# A nanobody against ribosomal protein bS20

A lone glutamate sits among the lysines and arginines on one helical face of bS20, a protein of the bacterial small ribosomal subunit. That face is our binding site, and the binder is a nanobody.

Target: MANHKSALKRAKQNTIKQMRNRSYKTRLRNMVKKVNQAVEAQSVDEAKTILVETQSIIDKCASKGVIHKNTASRKISRLAKKVEALAG

Starting nanobody: QVQLVESGGSLVQPGGSLRLSCAASGRTSVLDAMGWFRQAPGKEREFVAAITLSTGDTNYADSAKGRFTLSRDNTKNTVYLQMNSLKPDDTAVYYCAAAYDDDEPDDADEYDYWGQGTQVTVSS

Predicted structure:
Amino acid sequence: MANHKSALKRAKQNTIKQMRNRSYKTRLRNMVKKVNQAVEAQSVDEAKTILVETQSIIDKCASKGVIHKNTASRKISRLAKKVEALAG
Amino acid sequence: QVQLVESGGSLVQPGGSLRLSCAASGRTSVLDAMGWFRQAPGKEREFVAAITLSTGDTNYADSAKGRFTLSRDNTKNTVYLQMNSLKPDDTAVYYCAAAYDDDEPDDADEYDYWGQGTQVTVSS
């Protein structure tokens, strides 16, 4: 009885964590998309502004374990390169 | 604004081969990933293969490993899917997809642009 109830509680908590991580990933994906859309539109000031906010969100996702630190560093570096190339 | 155009889908017999092509046009400099997904009737879209455009690194679904090879043409923003040893289970519409970055290449939600699809039919 006790072991069975404990297993059900742990399964429920794992499901809640999966939903939370998906929400963070969706927010991250949307912000990365906004930076790339600004670059595609050649809007230098907008791209720089969105990049700063996006870097903060990427760092937060890494600190919460939603993505690996190496993935976060790679995303930041690649976005920064795109914005820097736009600015010339 | 990126457009993807697939070609090469056909009817083939089991054990046969096909080569699919996907040409990207427009402002393709924002892209760093291209890949292939497929959807059989009544089933969910599934990942087949993807390539990171900046590095050439590839990822394959287990169902594609050893049979399919993804490659690219550096000069025309074109990727190719060489499909060998085809089976009836490979029958599907094959979609080309492209993304701004190469994170989670097997997740369809990561892809920002999609082609119209090309039909592959493997029939005994």
């Amino acid at each position: 009885m006790a072991n069975h109830k404990s297993a059900l509680k742990r399964a429920k908590q794992n499901t809640i964590k999966q939903m939370r991580n998906r929400s963070y990933k969706t927010r991250l994906r949307n912000m990365v998309k906004k930076v790339n859309q600004a670059v595609e539109a050649q809007s230098v000031d907008e791209a720089k502004t969105i990049l700063v906010e996006t870097q903060s969100i990427i760092d937060k996702c890494a600190s919460k374990g939603v993505i690996h630190k190496n993935t976060a560093s790679r995303k930041i570096s690649r976005l920064a390169k795109k914005v820097e190339a736009l600015a010339g | 604004q990126v457009q993807l155009v697939e070609s090469g889908g056909s009817l083939v017999q089991p054990g046969g081969s096909l080569r699919l092509s996907c040409a990207a046009s427009g402002r393709t400099s924002v892209l760093d990933a291209m890949g292939w997904f497929r959807q059989a009737p009544g089933k969910e879209r599934e990942f087949v293969a993807a390539i990171t455009l900046s590095t050439g690194d590839t990822n394959y679904a287990d169902s594609a490993k050893g049979r399919f090879t993804l490659s690219r043409d550096n000069t025309k923003n074109t990727v190719y899917l060489q499909m060998n040893s085809l089976k009836p289970d490979d029958t599907a519409v094959y979609y080309c997809a492209a993304a701004y970055d190469d994170d989670e290449p097997d997740d369809a939600d990561e892809y920002d642009y999609w082609g119209q699809g090309t039909q592959v039919t493997v029939s005994s």

Numbering runs sequentially along each chain, with no antibody scheme. Every structure and every effect on binding here comes from computation, not experiment. Each candidate is built on, and compared with, the best design so far: the working design.

## CDR1 and the rim of the site

With threonine in place of the binder's Val30, predicted binding is stronger than for the starting design. Valine packs against the target's Glu40 and hydrogen-bonds through its backbone to Lys82. Threonine keeps both contacts, adds packing on Val39 and forms a hydrogen bond to Glu40. A hydroxyl on a valine-sized side chain probably suits this partly polar spot. Thr30 joins the working design.

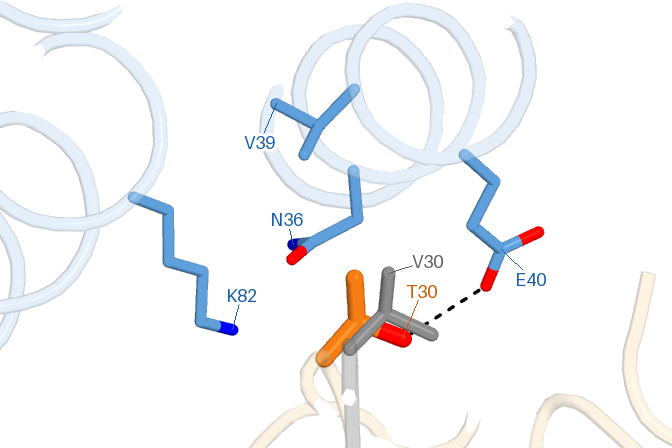
Threonine in place of Val30 near Asn36, Val39, Glu40 and Lys82, with the old side chain gray, the new one orange and target residues blue. Here and below, any dashes link polar atoms that lie close in one sampled model; some don't hold up in repeat predictions, and the text doesn't count them.

With tyrosine in place of the binder's Ser29, modelled engagement is essentially unchanged. Serine has no steady contact, while tyrosine reaches the backbone of the target's Val39. That hydrogen bond brings no evident benefit, and Ser29 stays.

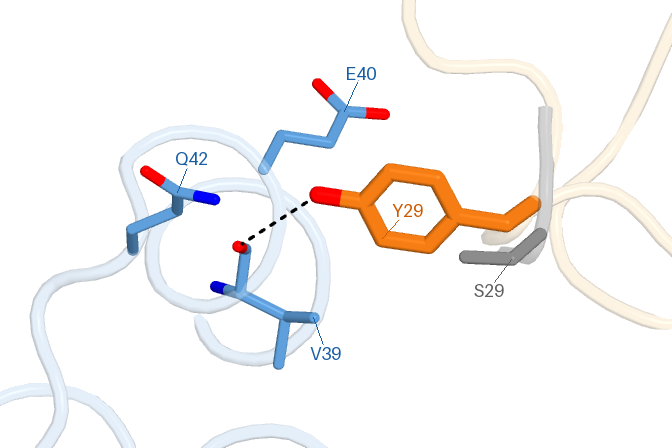
Tyrosine in place of Ser29, with the target's Val39, Glu40 and Gln42.

## CDR3 and its CDR1 neighbors

Put isoleucine in place of the binder's Asp109, and predicted affinity probably stays level. Aspartate only grazes the target's Arg29, whereas isoleucine packs against it, and the binder's Asp112 gains packing and a salt bridge with Lys33. The new contacts yield no net gain, so the substitution is set aside.

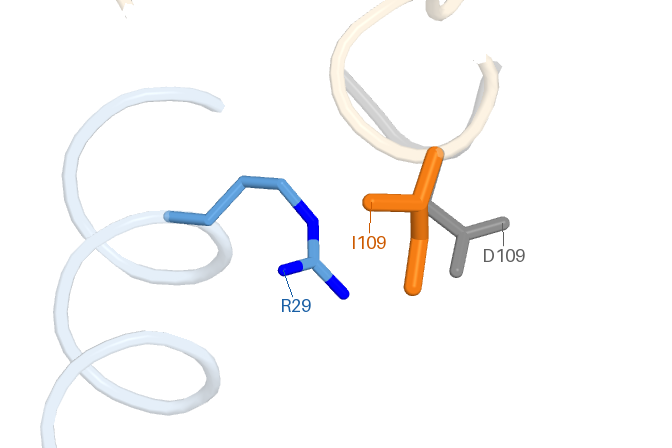
Isoleucine in place of Asp109, beside the target's Arg29.

A candidate with glutamine in place of Thr30 and tyrosines in place of Asp32 and Asp103 is predicted to be a far weaker binder. The original aspartates form salt bridges with the target's Arg78 and Lys75, respectively, and Thr30 fits against Val39 and Glu40. Losing both charges may matter, but the candidate has no reliable placement and the three effects cannot be separated.

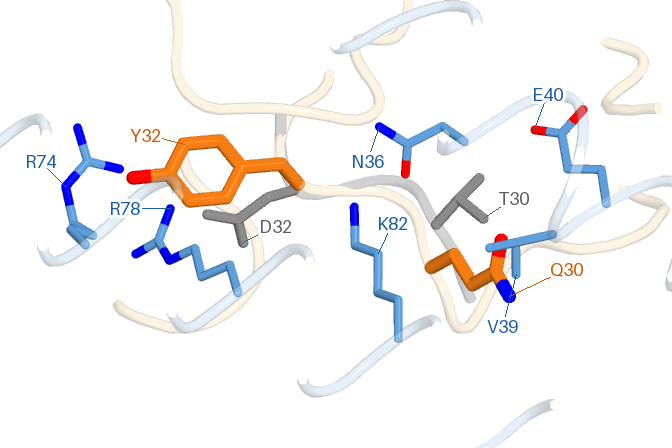
Glutamine in place of Thr30 and tyrosine in place of Asp32, laid onto the earlier pose near the target's Val39, Glu40, Arg78 and Lys82.

## Around the target's Glu40

The computed consequence of phenylalanine in place of Tyr100, glycine in place of Glu104 and lysine in place of Tyr113 is greatly weakened binding. Both binder tyrosines hydrogen-bond to the target's Glu40, and Glu104 pairs with Lys25. The candidate removes both hydroxyls and the acid at once, and its position on the target becomes uncertain. No single substitution can take the blame.

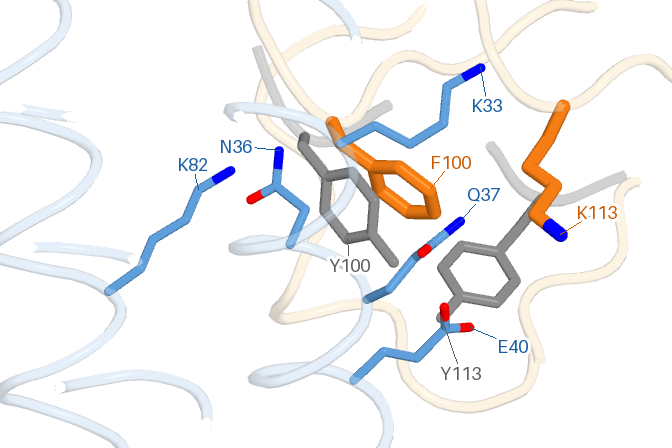
Phenylalanine in place of Tyr100 and lysine in place of Tyr113, with the target's Lys33, Asn36, Gln37 and Glu40.

Leucine in place of Tyr100, on its own, is predicted to lower affinity sharply. The tyrosine lies against the target's Lys33, Asn36 and Glu40 while hydrogen-bonding to the last. Leucine has neither the broad ring nor the hydroxyl, which may explain why no convincing complex emerges.

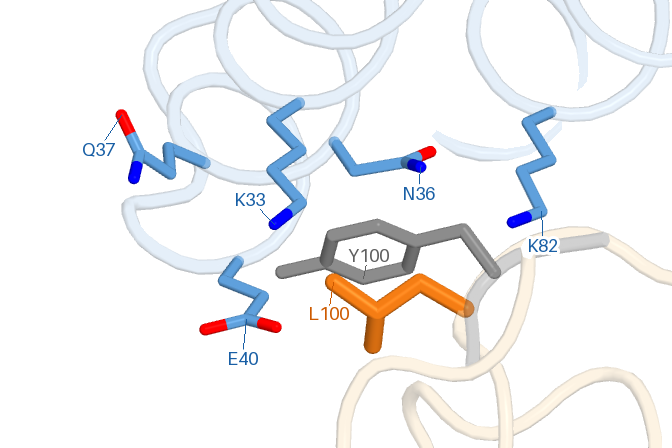
Leucine in place of Tyr100, with the target's Lys33, Asn36, Gln37 and Glu40.

With leucine in place of Arg27, proline in place of Asp107 and phenylalanine in place of Tyr113, predicted binding is far weaker. The binder's Arg27 packs on the target's Glu40 and Gln42, hydrogen-bonding to the backbone of the first and to the second. Tyr113 also bonds to Glu40, while Asp107 only brushes Arg29. Lost hydrogen bonds are a plausible cause, though proline could also distort CDR3, and the model offers no dependable arrangement to inspect. None of these candidates is kept.

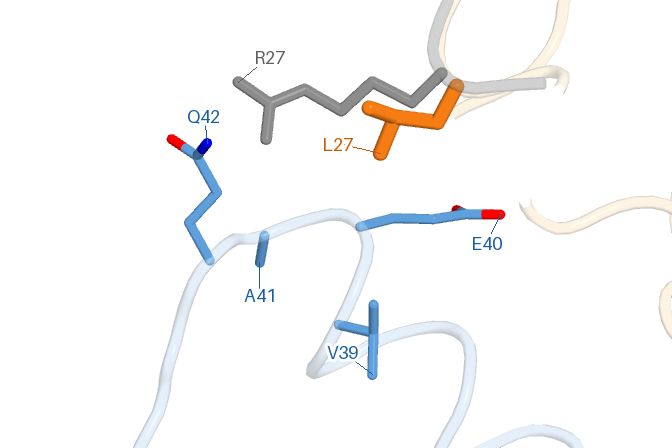
Leucine in place of Arg27, laid onto the earlier pose near the target's Val39, Glu40 and Gln42.

## The acidic stretch of CDR3 and its surroundings

With glutamine in place of the binder's Asp102, modelled engagement intensifies. Aspartate forms salt bridges with the target's Arg74 and Arg78, and glutamine makes no lasting contact. Elsewhere, the binder's Asp101 picks up Arg74 and Asp32 packs on Arg78, while Glu110 loses its salt bridge to Arg29. Perhaps removing one acid from a crowded run lets the others settle better. Gln102 is carried forward.

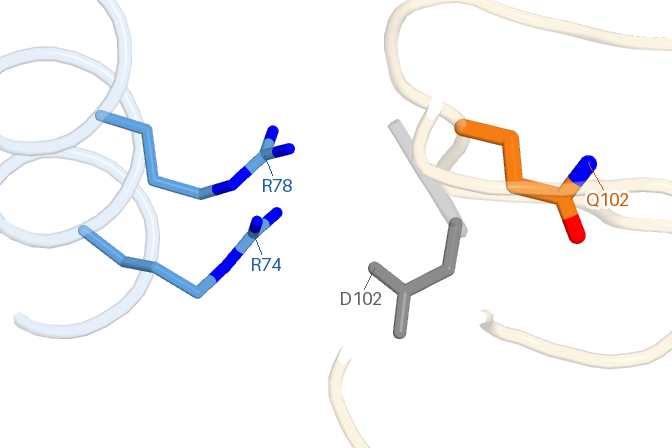
Glutamine in place of Asp102, with the target's Arg74 and Arg78.

Put tryptophan in place of the binder's Asp112, and predicted affinity probably sinks far below that of the working design. Aspartate only skims the target's Arg29 and Lys33, so its contacts do not explain the loss. The bulky ring may not fit, but the complex is too uncertain to tell.

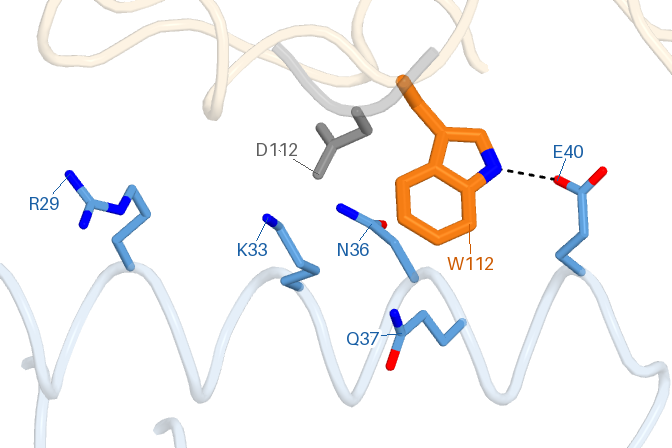
Tryptophan in place of Asp112, with the target's Arg29, Lys33, Asn36, Gln37 and Glu40.

The candidate with aspartate in place of Tyr113 is expected to be a much weaker binder. Tyrosine donates a hydrogen bond to the target's Glu40. Aspartate is shorter, cannot normally donate that bond and may repel the glutamate. No clear binding mode remains, and Tyr113 stays.

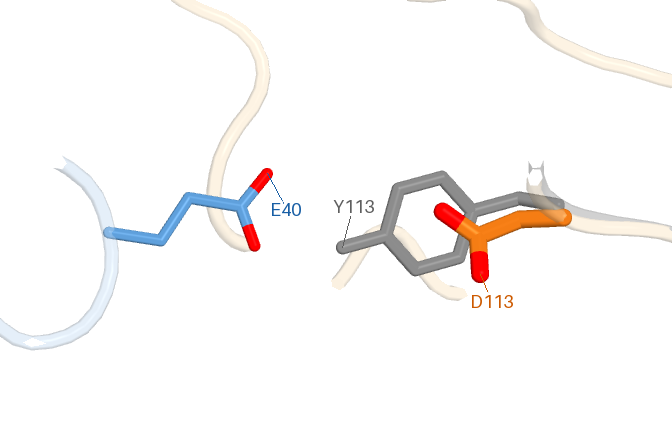
Aspartate in place of Tyr113, laid onto the earlier pose beside the target's Glu40.

The predicted consequence of glutamine in place of the binder's Glu110 is preserved binding. Either side chain makes only glancing contact with the target's Arg29, so this charge appears dispensable by now. The binder's Arg27 gains a hydrogen bond to Gln42 and Thr30 packs on Val39, without net benefit. Glu110 stays.

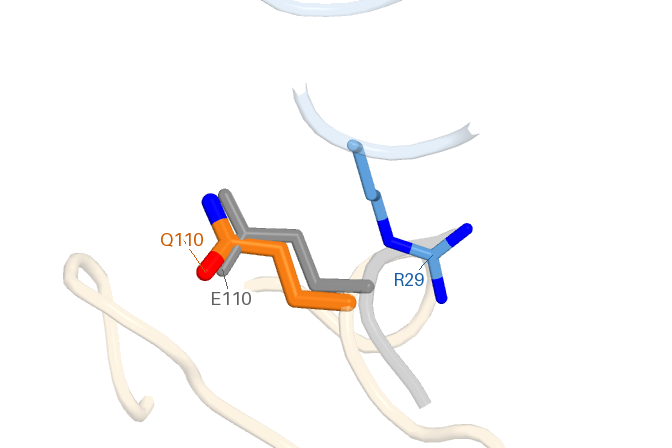
Glutamine in place of Glu110, beside the target's Arg29.

Tryptophan in place of Asp32, glutamate in place of Asp101 and proline in place of Asp103 are together predicted to lower affinity greatly. In the working design, Asp32 pairs with the target's Arg78, Asp101 with Arg74, Lys75 and Arg78, and Asp103 with Lys75. Removing two acids and lengthening the third probably disrupts this network, although the candidate cannot be placed with any assurance. All three aspartates stay.

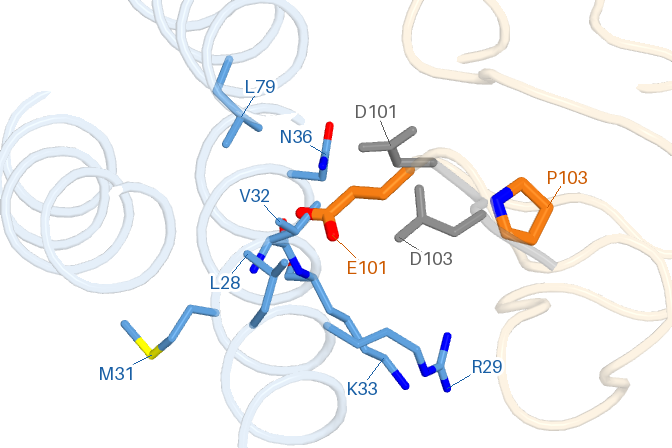
Glutamate in place of Asp101 and proline in place of Asp103, laid onto the earlier pose with the target's Leu28, Arg29, Val32, Lys33 and Leu79.

## Across the three loops

With isoleucine in place of Leu31, serine in place of Thr55 and isoleucine in place of Asp109, predicted binding is stronger. Ile31 gives up leucine's faint contact with the target's Arg78, and neither residue at CDR2 position 55 has a steady contact. Ile109 trades a backbone hydrogen bond to the target's Arg29 for packing against it, while the binder's Thr30 gains packing on Val39. Ile109 alone made no difference in an earlier background, so the credit belongs to the set. All three are carried forward.

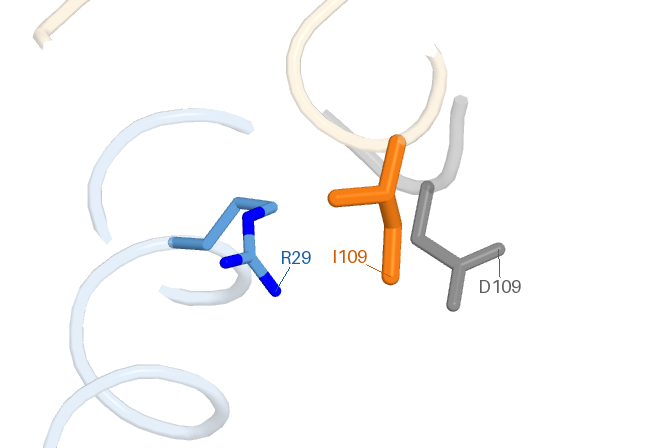
Isoleucine in place of Asp109, with the target's Arg29.

With leucine in place of both Arg27 and Ile109, and threonine in place of Tyr113, modelled engagement wanes sharply. Leu27 packs on the target's Val39 and Glu40 but loses arginine's hydrogen bond to the Glu40 backbone. Leu109 swaps packing on Arg29 for a backbone hydrogen bond, and Thr113 no longer reaches Glu40. The binder's Thr30 also loses packing on Asn36 and Val39. A looser hold around Glu40 is a likely explanation, and the set is dropped.

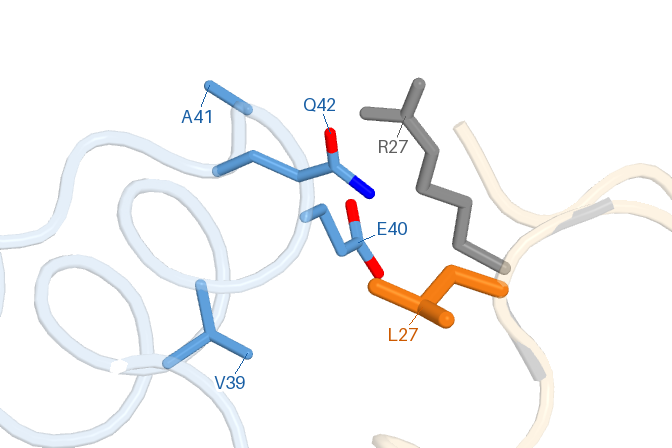
Leucine in place of Arg27, with the target's Val39, Glu40 and Gln42.

Put asparagine in place of the binder's Tyr100, and predicted affinity probably falls steeply, with no trustworthy model of the complex. Asparagine can donate hydrogen bonds, but it seems too small to cover the target's Lys33 and Asn36 while reaching Glu40. Like leucine, it lacks tyrosine's ring and length. Tyr100 stays.

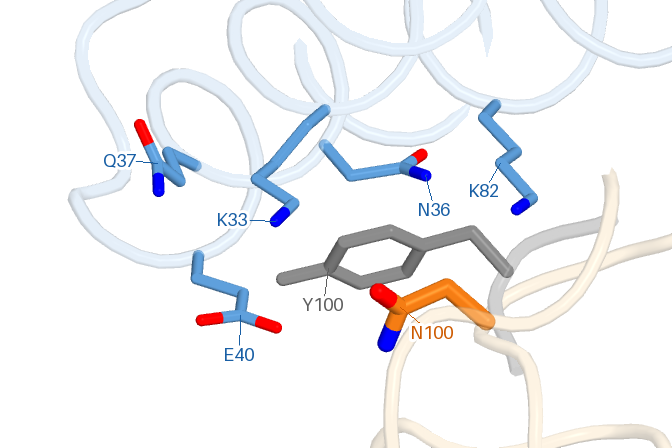
Asparagine in place of Tyr100, with the target's Lys33, Asn36, Gln37 and Glu40.

The candidate with isoleucine in place of Ser54, in CDR2, is predicted to be a stronger binder. Serine grazes the target's Arg78 and isoleucine has no steady contact, so the effect looks indirect. The gains appear in CDR1: Arg27 hydrogen-bonds to the target's Gln42, the Ser29 backbone bonds to Arg78, and Asp32 adds a salt bridge to Lys82. Ile54 enters the working design.

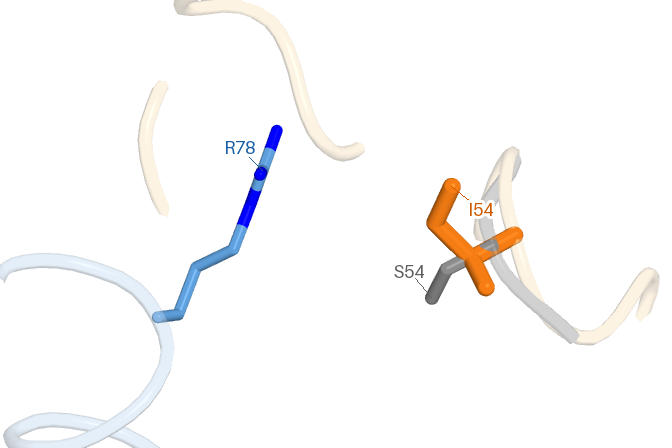
Isoleucine in place of Ser54, with the target's Arg78.

The computed consequence of glutamate in place of the binder's Ala108 is about the same binding. Neither residue holds a contact with the target, so the extra charge apparently finds no partner. Ala108 stays.

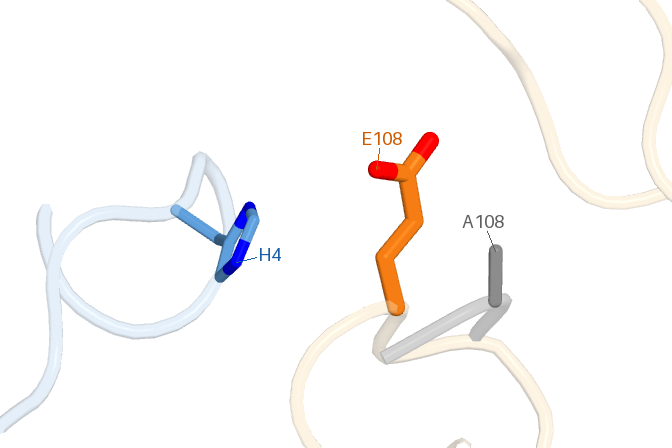
Glutamate in place of Ala108, with the target's His4.

## The whole interface

The best design overall carries Thr30, Ile31, Ile54, Ser55, Gln102 and Ile109. It is predicted to bind far better than the starting nanobody, and its interface is modelled with confidence.

Final nanobody: QVQLVESGGSLVQPGGSLRLSCAASGRTSTIDAMGWFRQAPGKEREFVAAITLISGDTNYADSAKGRFTLSRDNTKNTVYLQMNSLKPDDTAVYYCAAAYDQDEPDDAIEYDYWGQGTQVTVSS

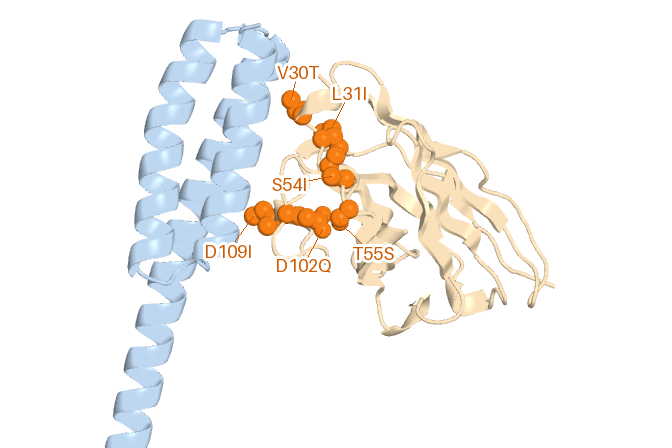
The final complex, with the target pale blue, the binder pale orange and side chains that differ from the start as orange spheres.

The predictions favor surrounding the target's Glu40 with hydrogen-bond donors that also pack well: threonine at binder position 30, tyrosines at 100 and 113, and arginine at 27. The evidence is most direct for Thr30 and the tyrosines, since Arg27 changes only alongside other residues.

On the basic part of the site, they favor well-placed acids: Asp32 against the target's Arg78 and Lys82, Asp101 and Asp103 against Arg74 and Lys75, and Glu104 against Lys25. Support for these comes from contacts and combined substitutions. More negative charge does not automatically help, as neutral glutamine is preferred at binder position 102 and isoleucine is accommodated at 109, against the target's Arg29.

The models argue against shrinking Tyr100, putting an acid at 113, placing tryptophan at 112 or removing several salt bridges at once.